The target was a KTSC domain-containing protein.

Target sequence: MPLASTPASLSAAQARAESIGYLALAYTGKRLLLQIRHSATGHYIGTADDDGPVSRESVEYFRSHQAANHALTTGRWQQRLEP

Starting minibinder: RRHRRLGPPTAEDEARIDRAVRIAFLKASRFLRRKRAEGDPAAIRRAVQLLVRAFREFREVDATDADEAVDIWEDFGEEVEAL

Co-folded model of the target and the binder:
């Protein structure tokens, strides 16, 4: 179940708003947590479920897992607006 | 004498923000489900743009200003419903 319910707080509410893939929500209706994924092009911020990858959320591809994770945690990445 | 807000947000403030975020995402999910069924990618793109803006505004909110945080998500919910 990808829907994580955190305790109510400014930090928890912010984390909830920041932590799901907006394209996954918009185009599949699923509330899935953002995670670092890897394709042949590079690492990206995206979502997956039990059946595999669901969405690529970042415009950027990153050269390493560490670079992608840094972007995710700092918010320094650009949200894609279309599948 | 006016008291400035000092220290962490109250549990009541956290619950108010969490409720506003949950309601906003319910409104967005209902809109997006309808627009997926209608085949309206422009409306879906607009809703994603509104989510990105609300997220960016929320990230800039003072952690102790629950009223502003709630307003951001309530305004987003109204804007999505007006699309």
């Amino acid at each position: 179940m990808p829907l994580a319910s955190t305790p109510a707080s400014l930090s928890a509410a912010q984390a909830r708003a920041e932590s799901i893939g907006y394209l996954a929500l918009a185009y599949t209706g699923k509330r899935l947590l953002l995670q670092i994924r890897h394709s042949a092009t590079g690492h990206y911020i995206g979502t997956a479920d039990d059946d595999g990858p669901v969405s690529r959320e970042s415009v950027e591809y990153f050269r390493s897992h560490q670079a992608a994770n840094h972007a995710l945690t700092t918010g320094r990445w650009q949200q894609r607006l279309e599948p | 004498r006016r008291h400035r807000r000092l220290g962490p947000p109250t549990a009541e403030d956290e619950a108010r923000i969490d409720r506003a975020v949950r309601i906003a995402f319910l409104k967005a999910s209902r809109f997006l489900r309808r627009k997926r069924a209608e085949g309206d990618p422009a409306a879906i793109r607009r809703a994603v743009q509104l989510l990105v803006r609300a997220f960016r505004e929320f990230r800039e909110v003072d952690a102790t200003d629950a009223d502003e945080a709630v307003d951001i998500w309530e305004d987003f919910g109204e804007e999505v419903e007006a699309l």

Every structure and every effect on binding described here was computed, not measured.

## Variant 1: R36V

The R36V variant's predicted affinity sank far below the baseline, our starting design. In binder helix 1, Arg36 had hydrogen-bonded to the backbone of target Leu25 and Ala26 and leaned against Tyr27. Valine's short side chain cannot make such bonds, and no reliable binding pose emerged.

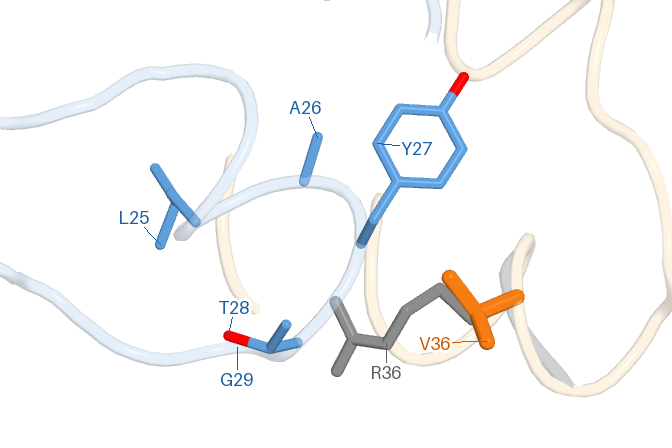
R36V laid onto the earlier pose, with the old side chain gray, the new one orange, and target Leu25 through Gly29 blue. Throughout, dashed lines are the polar contacts of just the one model drawn; some don't hold up in repeat predictions, and the text doesn't count them.

## Variant 2: D62I

With D62I present, the binder's hold was predicted to tighten. Asp62, in a binder loop, had no stable partner on the target, whereas isoleucine settled against target Gln14. A nonpolar group covering the carbons of that glutamine plausibly helped. This variant became the baseline.

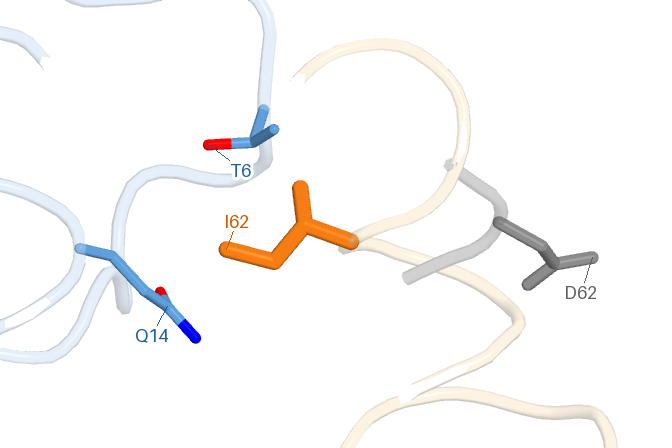
D62I near target Thr6 and Gln14, with the old binder laid onto the new pose.

## Variant 3: R36I

After R36I, the binder was expected to bind far more loosely, and it could not be placed with confidence. Isoleucine is larger than valine, but it too lacks arginine's reach and hydrogen-bond donors. Together, the two edits suggested that the backbone at target Leu25 and Ala26 needed a long, polar partner.

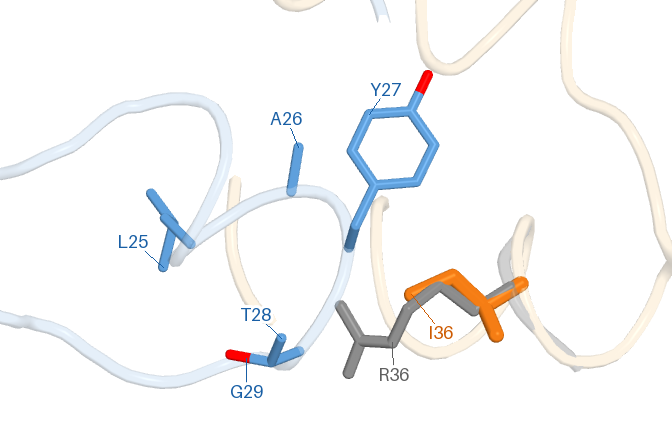
R36I laid onto the earlier pose, beside target Leu25, Ala26 and Tyr27.

## Variant 4: S29Y

The S29Y variant's computed affinity fell far below the baseline. Ser29, in binder helix 1, had hydrogen-bonded to target Arg31; tyrosine rested against target Gly29 instead. Binder Ile44, Val48 and Ile62 also lost their respective contacts with target Ala26, Leu23 and Gln14, as though the ring had wedged the surfaces apart.

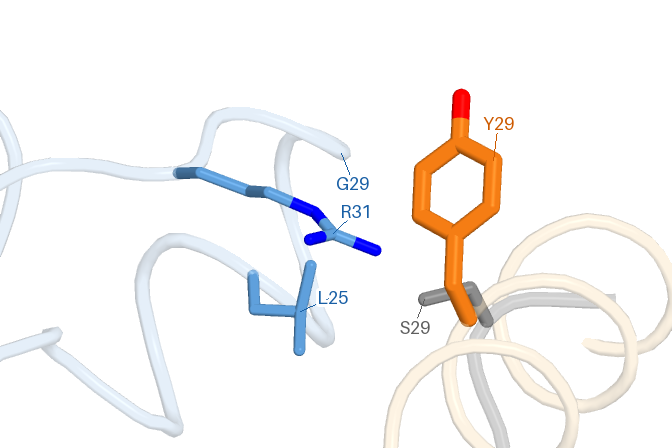
S29Y with target Leu25, Gly29 and Arg31.

## Variant 5: R59F

With R59F in place, the modelled hold loosened greatly. Arg59, in binder helix 2, lay against target Pro2 in the baseline and had formed a salt bridge with target Glu18 in the starting design. Phenylalanine gave no trustworthy pose, perhaps because a rigid, uncharged ring suited that acidic neighborhood poorly.

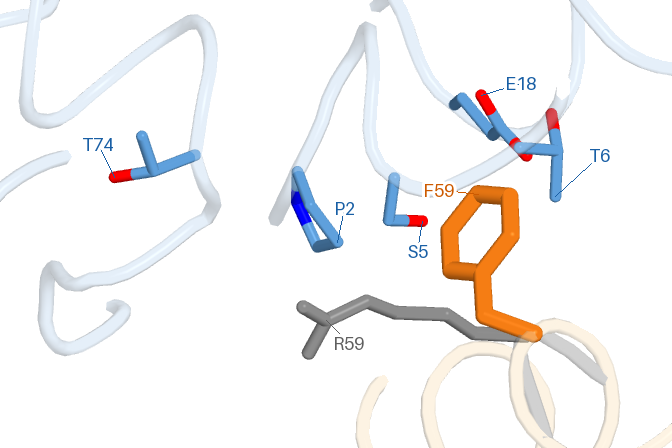
R59F laid onto the earlier pose, near target Pro2, Glu18 and Thr74.

## Variant 6: R45E

After R45E, predicted binding was much looser. Arg45, in binder helix 2, had pressed against target Leu81 and Glu82, forming a salt bridge with the latter. Reversing the charge presumably turned attraction into repulsion, and the arrangement of the complex became uncertain.

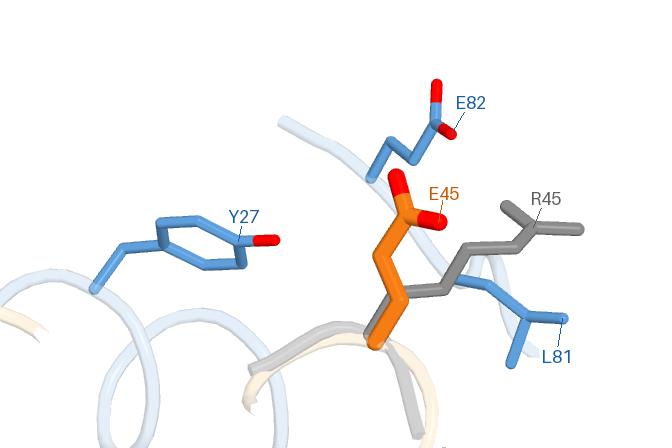
R45E laid onto the earlier pose, near target Tyr27, Leu81 and Glu82.

## Variant 7: L51W

The L51W variant's predicted affinity dropped far below the baseline. Leu51, in binder helix 2, had touched target Tyr22. Tryptophan kept that contact, added a hydrogen bond to it and reached target Leu25. But look at the neighbors: binder Phe25 lost target Tyr22, binder Ser29 lost target Arg31, and binder Val48 lost target Leu23. The large ring apparently disrupted more than it contributed.

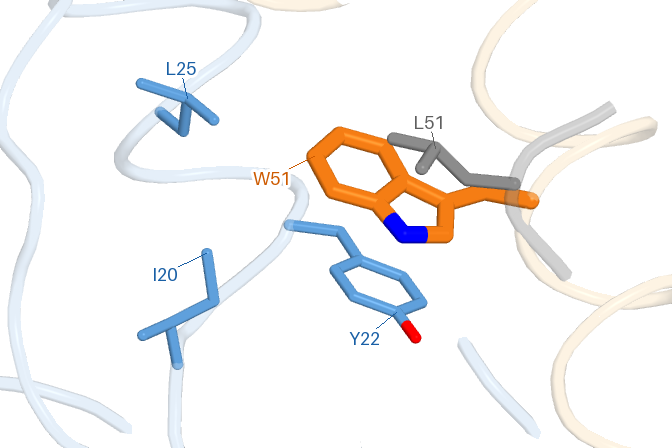
L51W with target Ile20, Tyr22 and Leu25.

## Variant 8: F58R

Once F58R was present, the computed hold loosened sharply. Phe58, in binder helix 2, had laid its ring against target Gln14, and arginine left no dependable pose. A flexible, charged chain was probably a poor substitute for that flat, nonpolar surface.

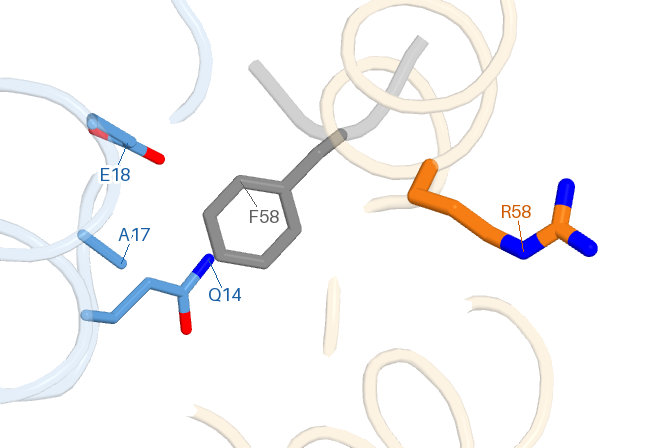
F58R with target Gln14, Ala17 and Glu18.

## Variant 9: S29V

After S29V, the binder was predicted to bind far more weakly, with no convincing placement on the target. Valine is much smaller than the tyrosine we saw here earlier, yet it also removed the serine hydroxyl that bonded to target Arg31. The position seemed to favor something both small and polar.

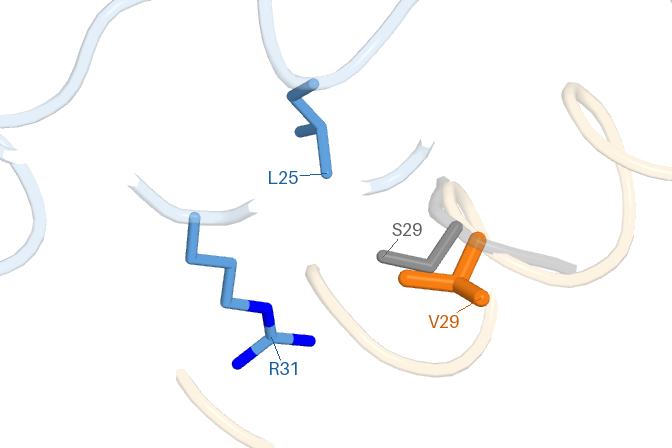
S29V laid onto the earlier pose, beside target Leu25 and Arg31.

## Variant 10: F55T

The F55T variant's predicted affinity rose above the baseline. Phe55, in binder helix 2, had contacted target Met1, Ala17 and Glu18. Threonine kept Glu18 and hydrogen-bonded to target Tyr22. Binder Arg59 regained its salt bridge with Glu18, and binder Arg36 settled against target Ala26, although binder Ile44, Arg45 and Val48 each gave up some packing. A smaller, polar residue may have made room for better polar pairing. F55T joined D62I in the baseline.

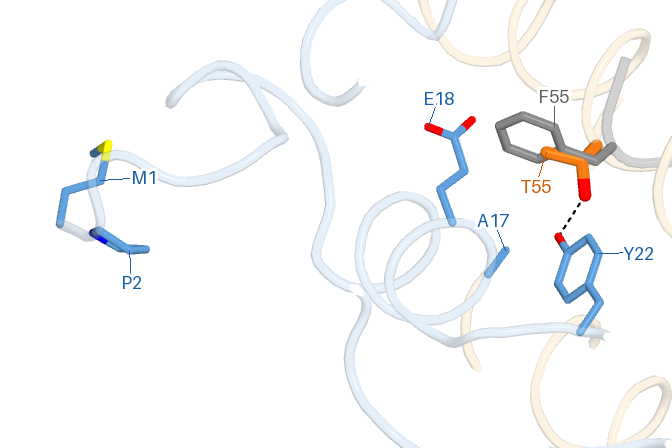
F55T with target Met1, Ala17, Glu18 and Tyr22.

## Variant 11: F25S

With F25S present, the hold was predicted to weaken greatly. From binder helix 1, Phe25 had spanned target Ala17, Ile20, Tyr22 and Leu25. Serine made no lasting contact, probably leaving that hydrophobic patch uncovered. Binder Arg22 also parted from target Arg16, and binder Phe58 from target Ala13.

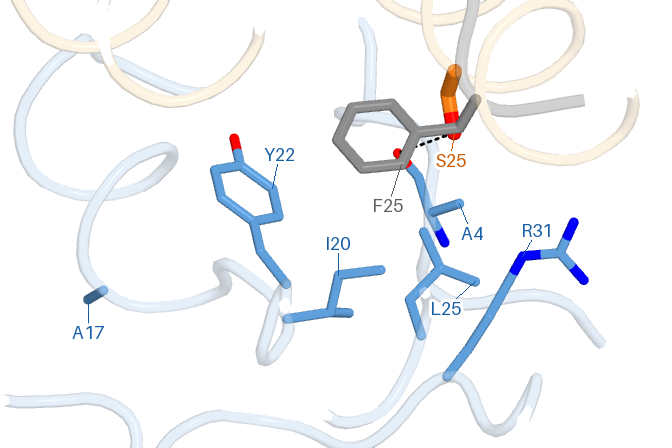
F25S with target Ala17, Ile20, Tyr22 and Leu25.

## Variant 12: D18L

After D18L, the binder was expected to bind about as before. Asp18, in binder helix 1, had formed a salt bridge with target Arg16. Leucine instead met target Ala17, Ile20, Leu25 and Arg31, in a different pose. New packing may have offset the lost charge pair, but the shift made this more than a local exchange. The baseline kept Asp18.

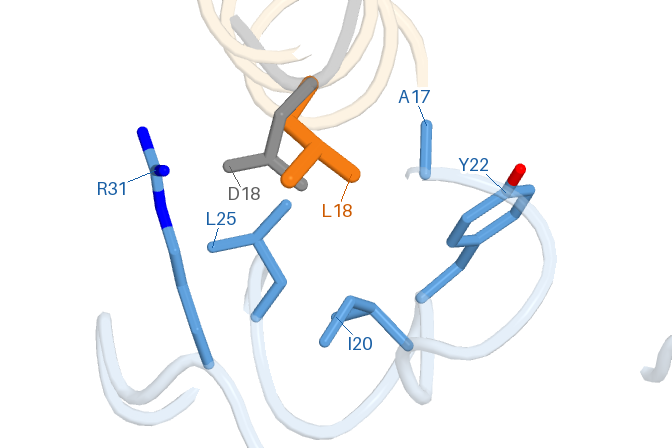
D18L near target Ala17, Ile20, Leu25 and Arg31, with the old binder laid onto the new pose.

## Variant 13: I62Y

The I62Y variant's modelled affinity sank far below the baseline. Binder Ile62 had fitted against target Gln14, while tyrosine yielded no well-defined complex. So the earlier gain in this loop seemed to depend on a compact, nonpolar shape, which a long ring tipped with a hydroxyl could not supply.

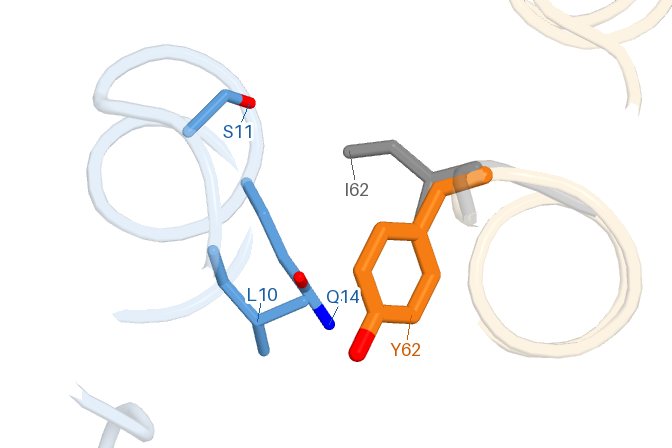
I62Y laid onto the earlier pose, near target Leu10, Ser11 and Gln14.

## Variant 14: L32F

With L32F in place, the predicted hold tightened. At this site in binder helix 1, both leucine and phenylalanine contacted target Leu25 and Ala26. Binder Arg36 actually lost its hydrogen bond to the Leu25 backbone and its packing against Ala26, so the contacts alone did not explain the gain. Perhaps the broader ring covered the same surface more fully. L32F was carried forward.

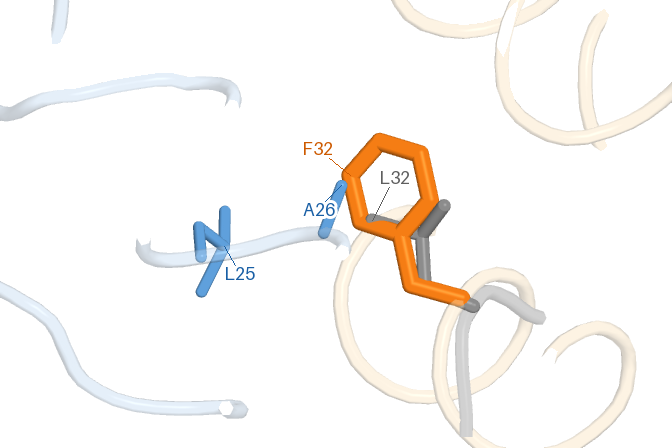
L32F with target Leu25 and Ala26.

## Variant 15: T55Y

After T55Y, computed binding was far looser, and no credible pose remained. Binder Thr55 had sat against target Glu18 while hydrogen-bonding to target Tyr22. Tyrosine also carries a hydroxyl, but much farther from the backbone. Since threonine had outperformed phenylalanine too, aromatic bulk appeared unwelcome here.

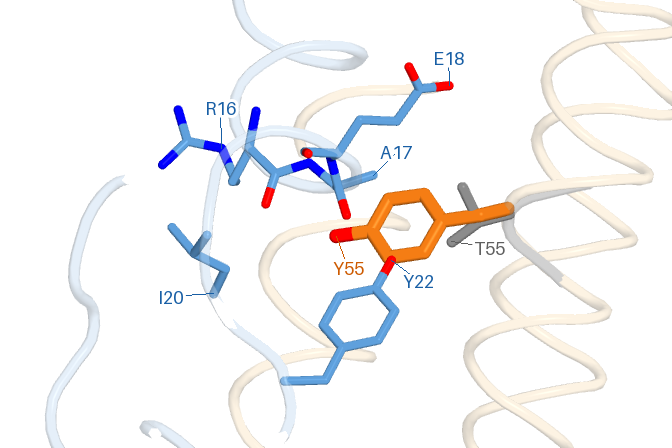
T55Y laid onto the earlier pose, near target Ala17, Glu18 and Tyr22.

## Variant 16: L51F

The L51F variant's predicted affinity fell below the baseline. Phenylalanine preserved binder Leu51's contact with target Tyr22 and added target Leu25, so the contacts offered no obvious reason for the decline. As with tryptophan, a rigid ring may have fitted the space less comfortably than leucine.

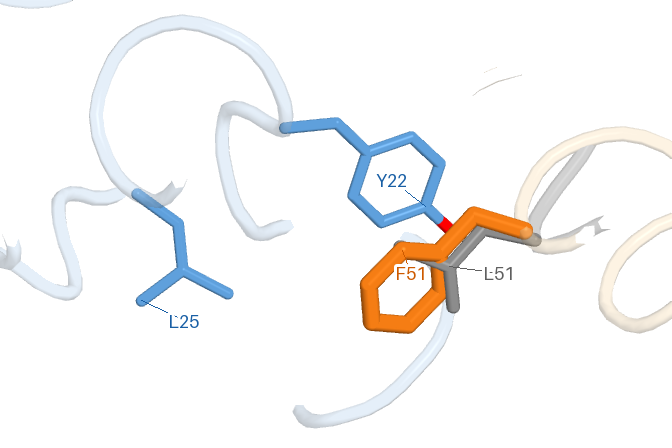
L51F with target Tyr22 and Leu25.

## Variant 17: W73M

With W73M present, the modelled hold stayed about the same. Trp73, in binder helix 3, had rested on target Ala17, which methionine only grazed. That contact seemingly contributed little, and the baseline went unchanged.

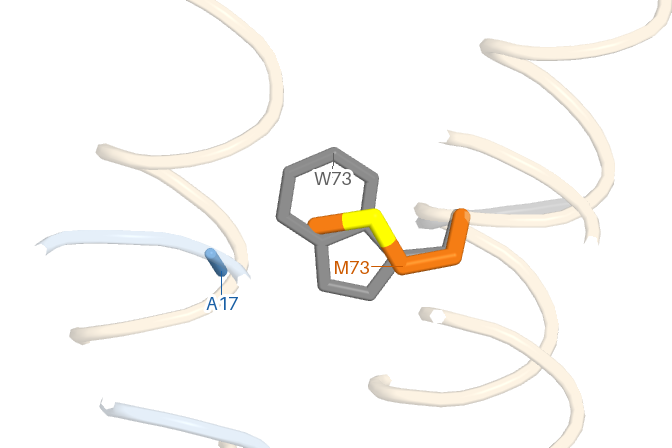
W73M with target Ala17.

## Variant 18: R22K

After R22K, the binder was predicted to bind much as before. In binder helix 1, arginine and lysine both lay against target Arg16, placing positive charge beside positive charge. The edit presumably preserved both the packing and any repulsion, and it was not kept.

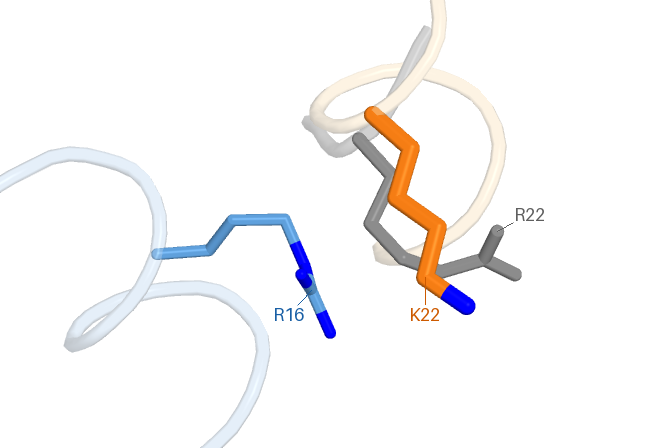
R22K with target Arg16.

## Variant 19: V48I

The V48I variant's computed affinity stayed about level with the baseline. Val48, in binder helix 2, had touched target Leu81; isoleucine also reached target Tyr22, Leu23 and Gln79. Meanwhile, binder Val21 lost contact with target Ala17, possibly cancelling any benefit. Valine stayed.

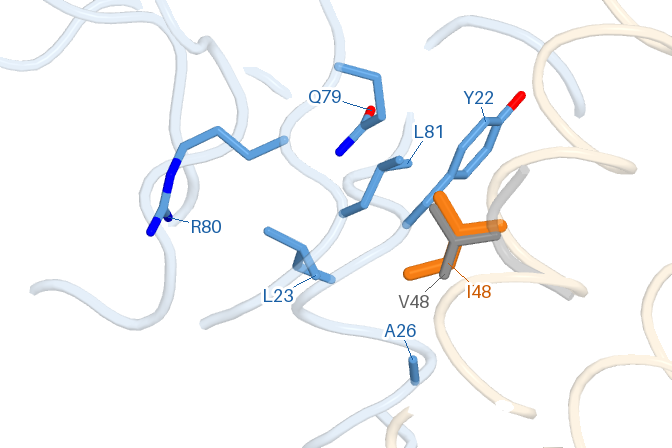
V48I with target Tyr22, Leu23, Gln79 and Leu81.

## The resulting design

The best design overall combined D62I, F55T and L32F. Its predicted binding was far better than the starting design's, and its interface was modelled with confidence.

Final sequence: RRHRRLGPPTAEDEARIDRAVRIAFLKASRFFRRKRAEGDPAAIRRAVQLLVRATREFREVIATDADEAVDIWEDFGEEVEAL

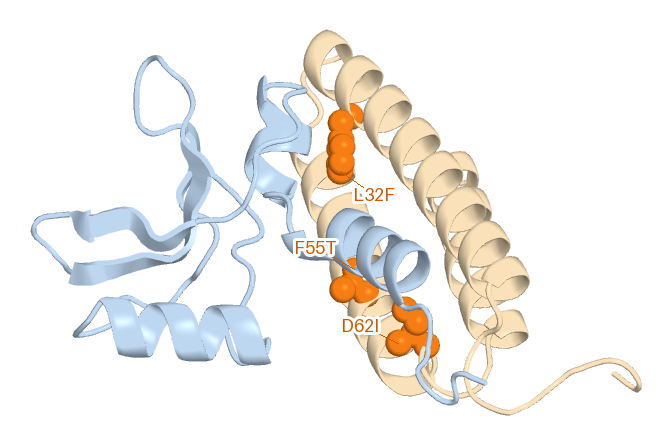
The final complex, with the target pale blue, the binder pale orange, and the L32F, F55T and D62I side chains as orange spheres.

So what did this target want from a binder? The predictions favored nonpolar cover at specific sites: binder Phe25 across target Ala17, Ile20, Tyr22 and Leu25, binder Phe32 over target Leu25 and Ala26, and binder Phe58 with the compact Ile62 around target Gln14.

Around that packing, they favored polar side chains of suitable length. Binder Arg36 reached the backbone of target Ala26, while binder Arg45 and Arg59 paired with target Glu82 and Glu18, respectively. Small hydroxyl-bearing residues did best at binder position 55, facing target Tyr22, and at position 29, although serine's bond to target Arg31 was not evident in the final model. Binder positions 18, 22, 48 and 73 each tolerated the one alternative tried.

The predictions argued against shrinking binder Phe25, putting a charge in place of Phe58, trading Arg36 or Arg59 for hydrophobic residues, or reversing the charge of Arg45. They also disfavored aromatic rings at binder positions 29, 51, 55 and 62, even where a ring touched more of the target.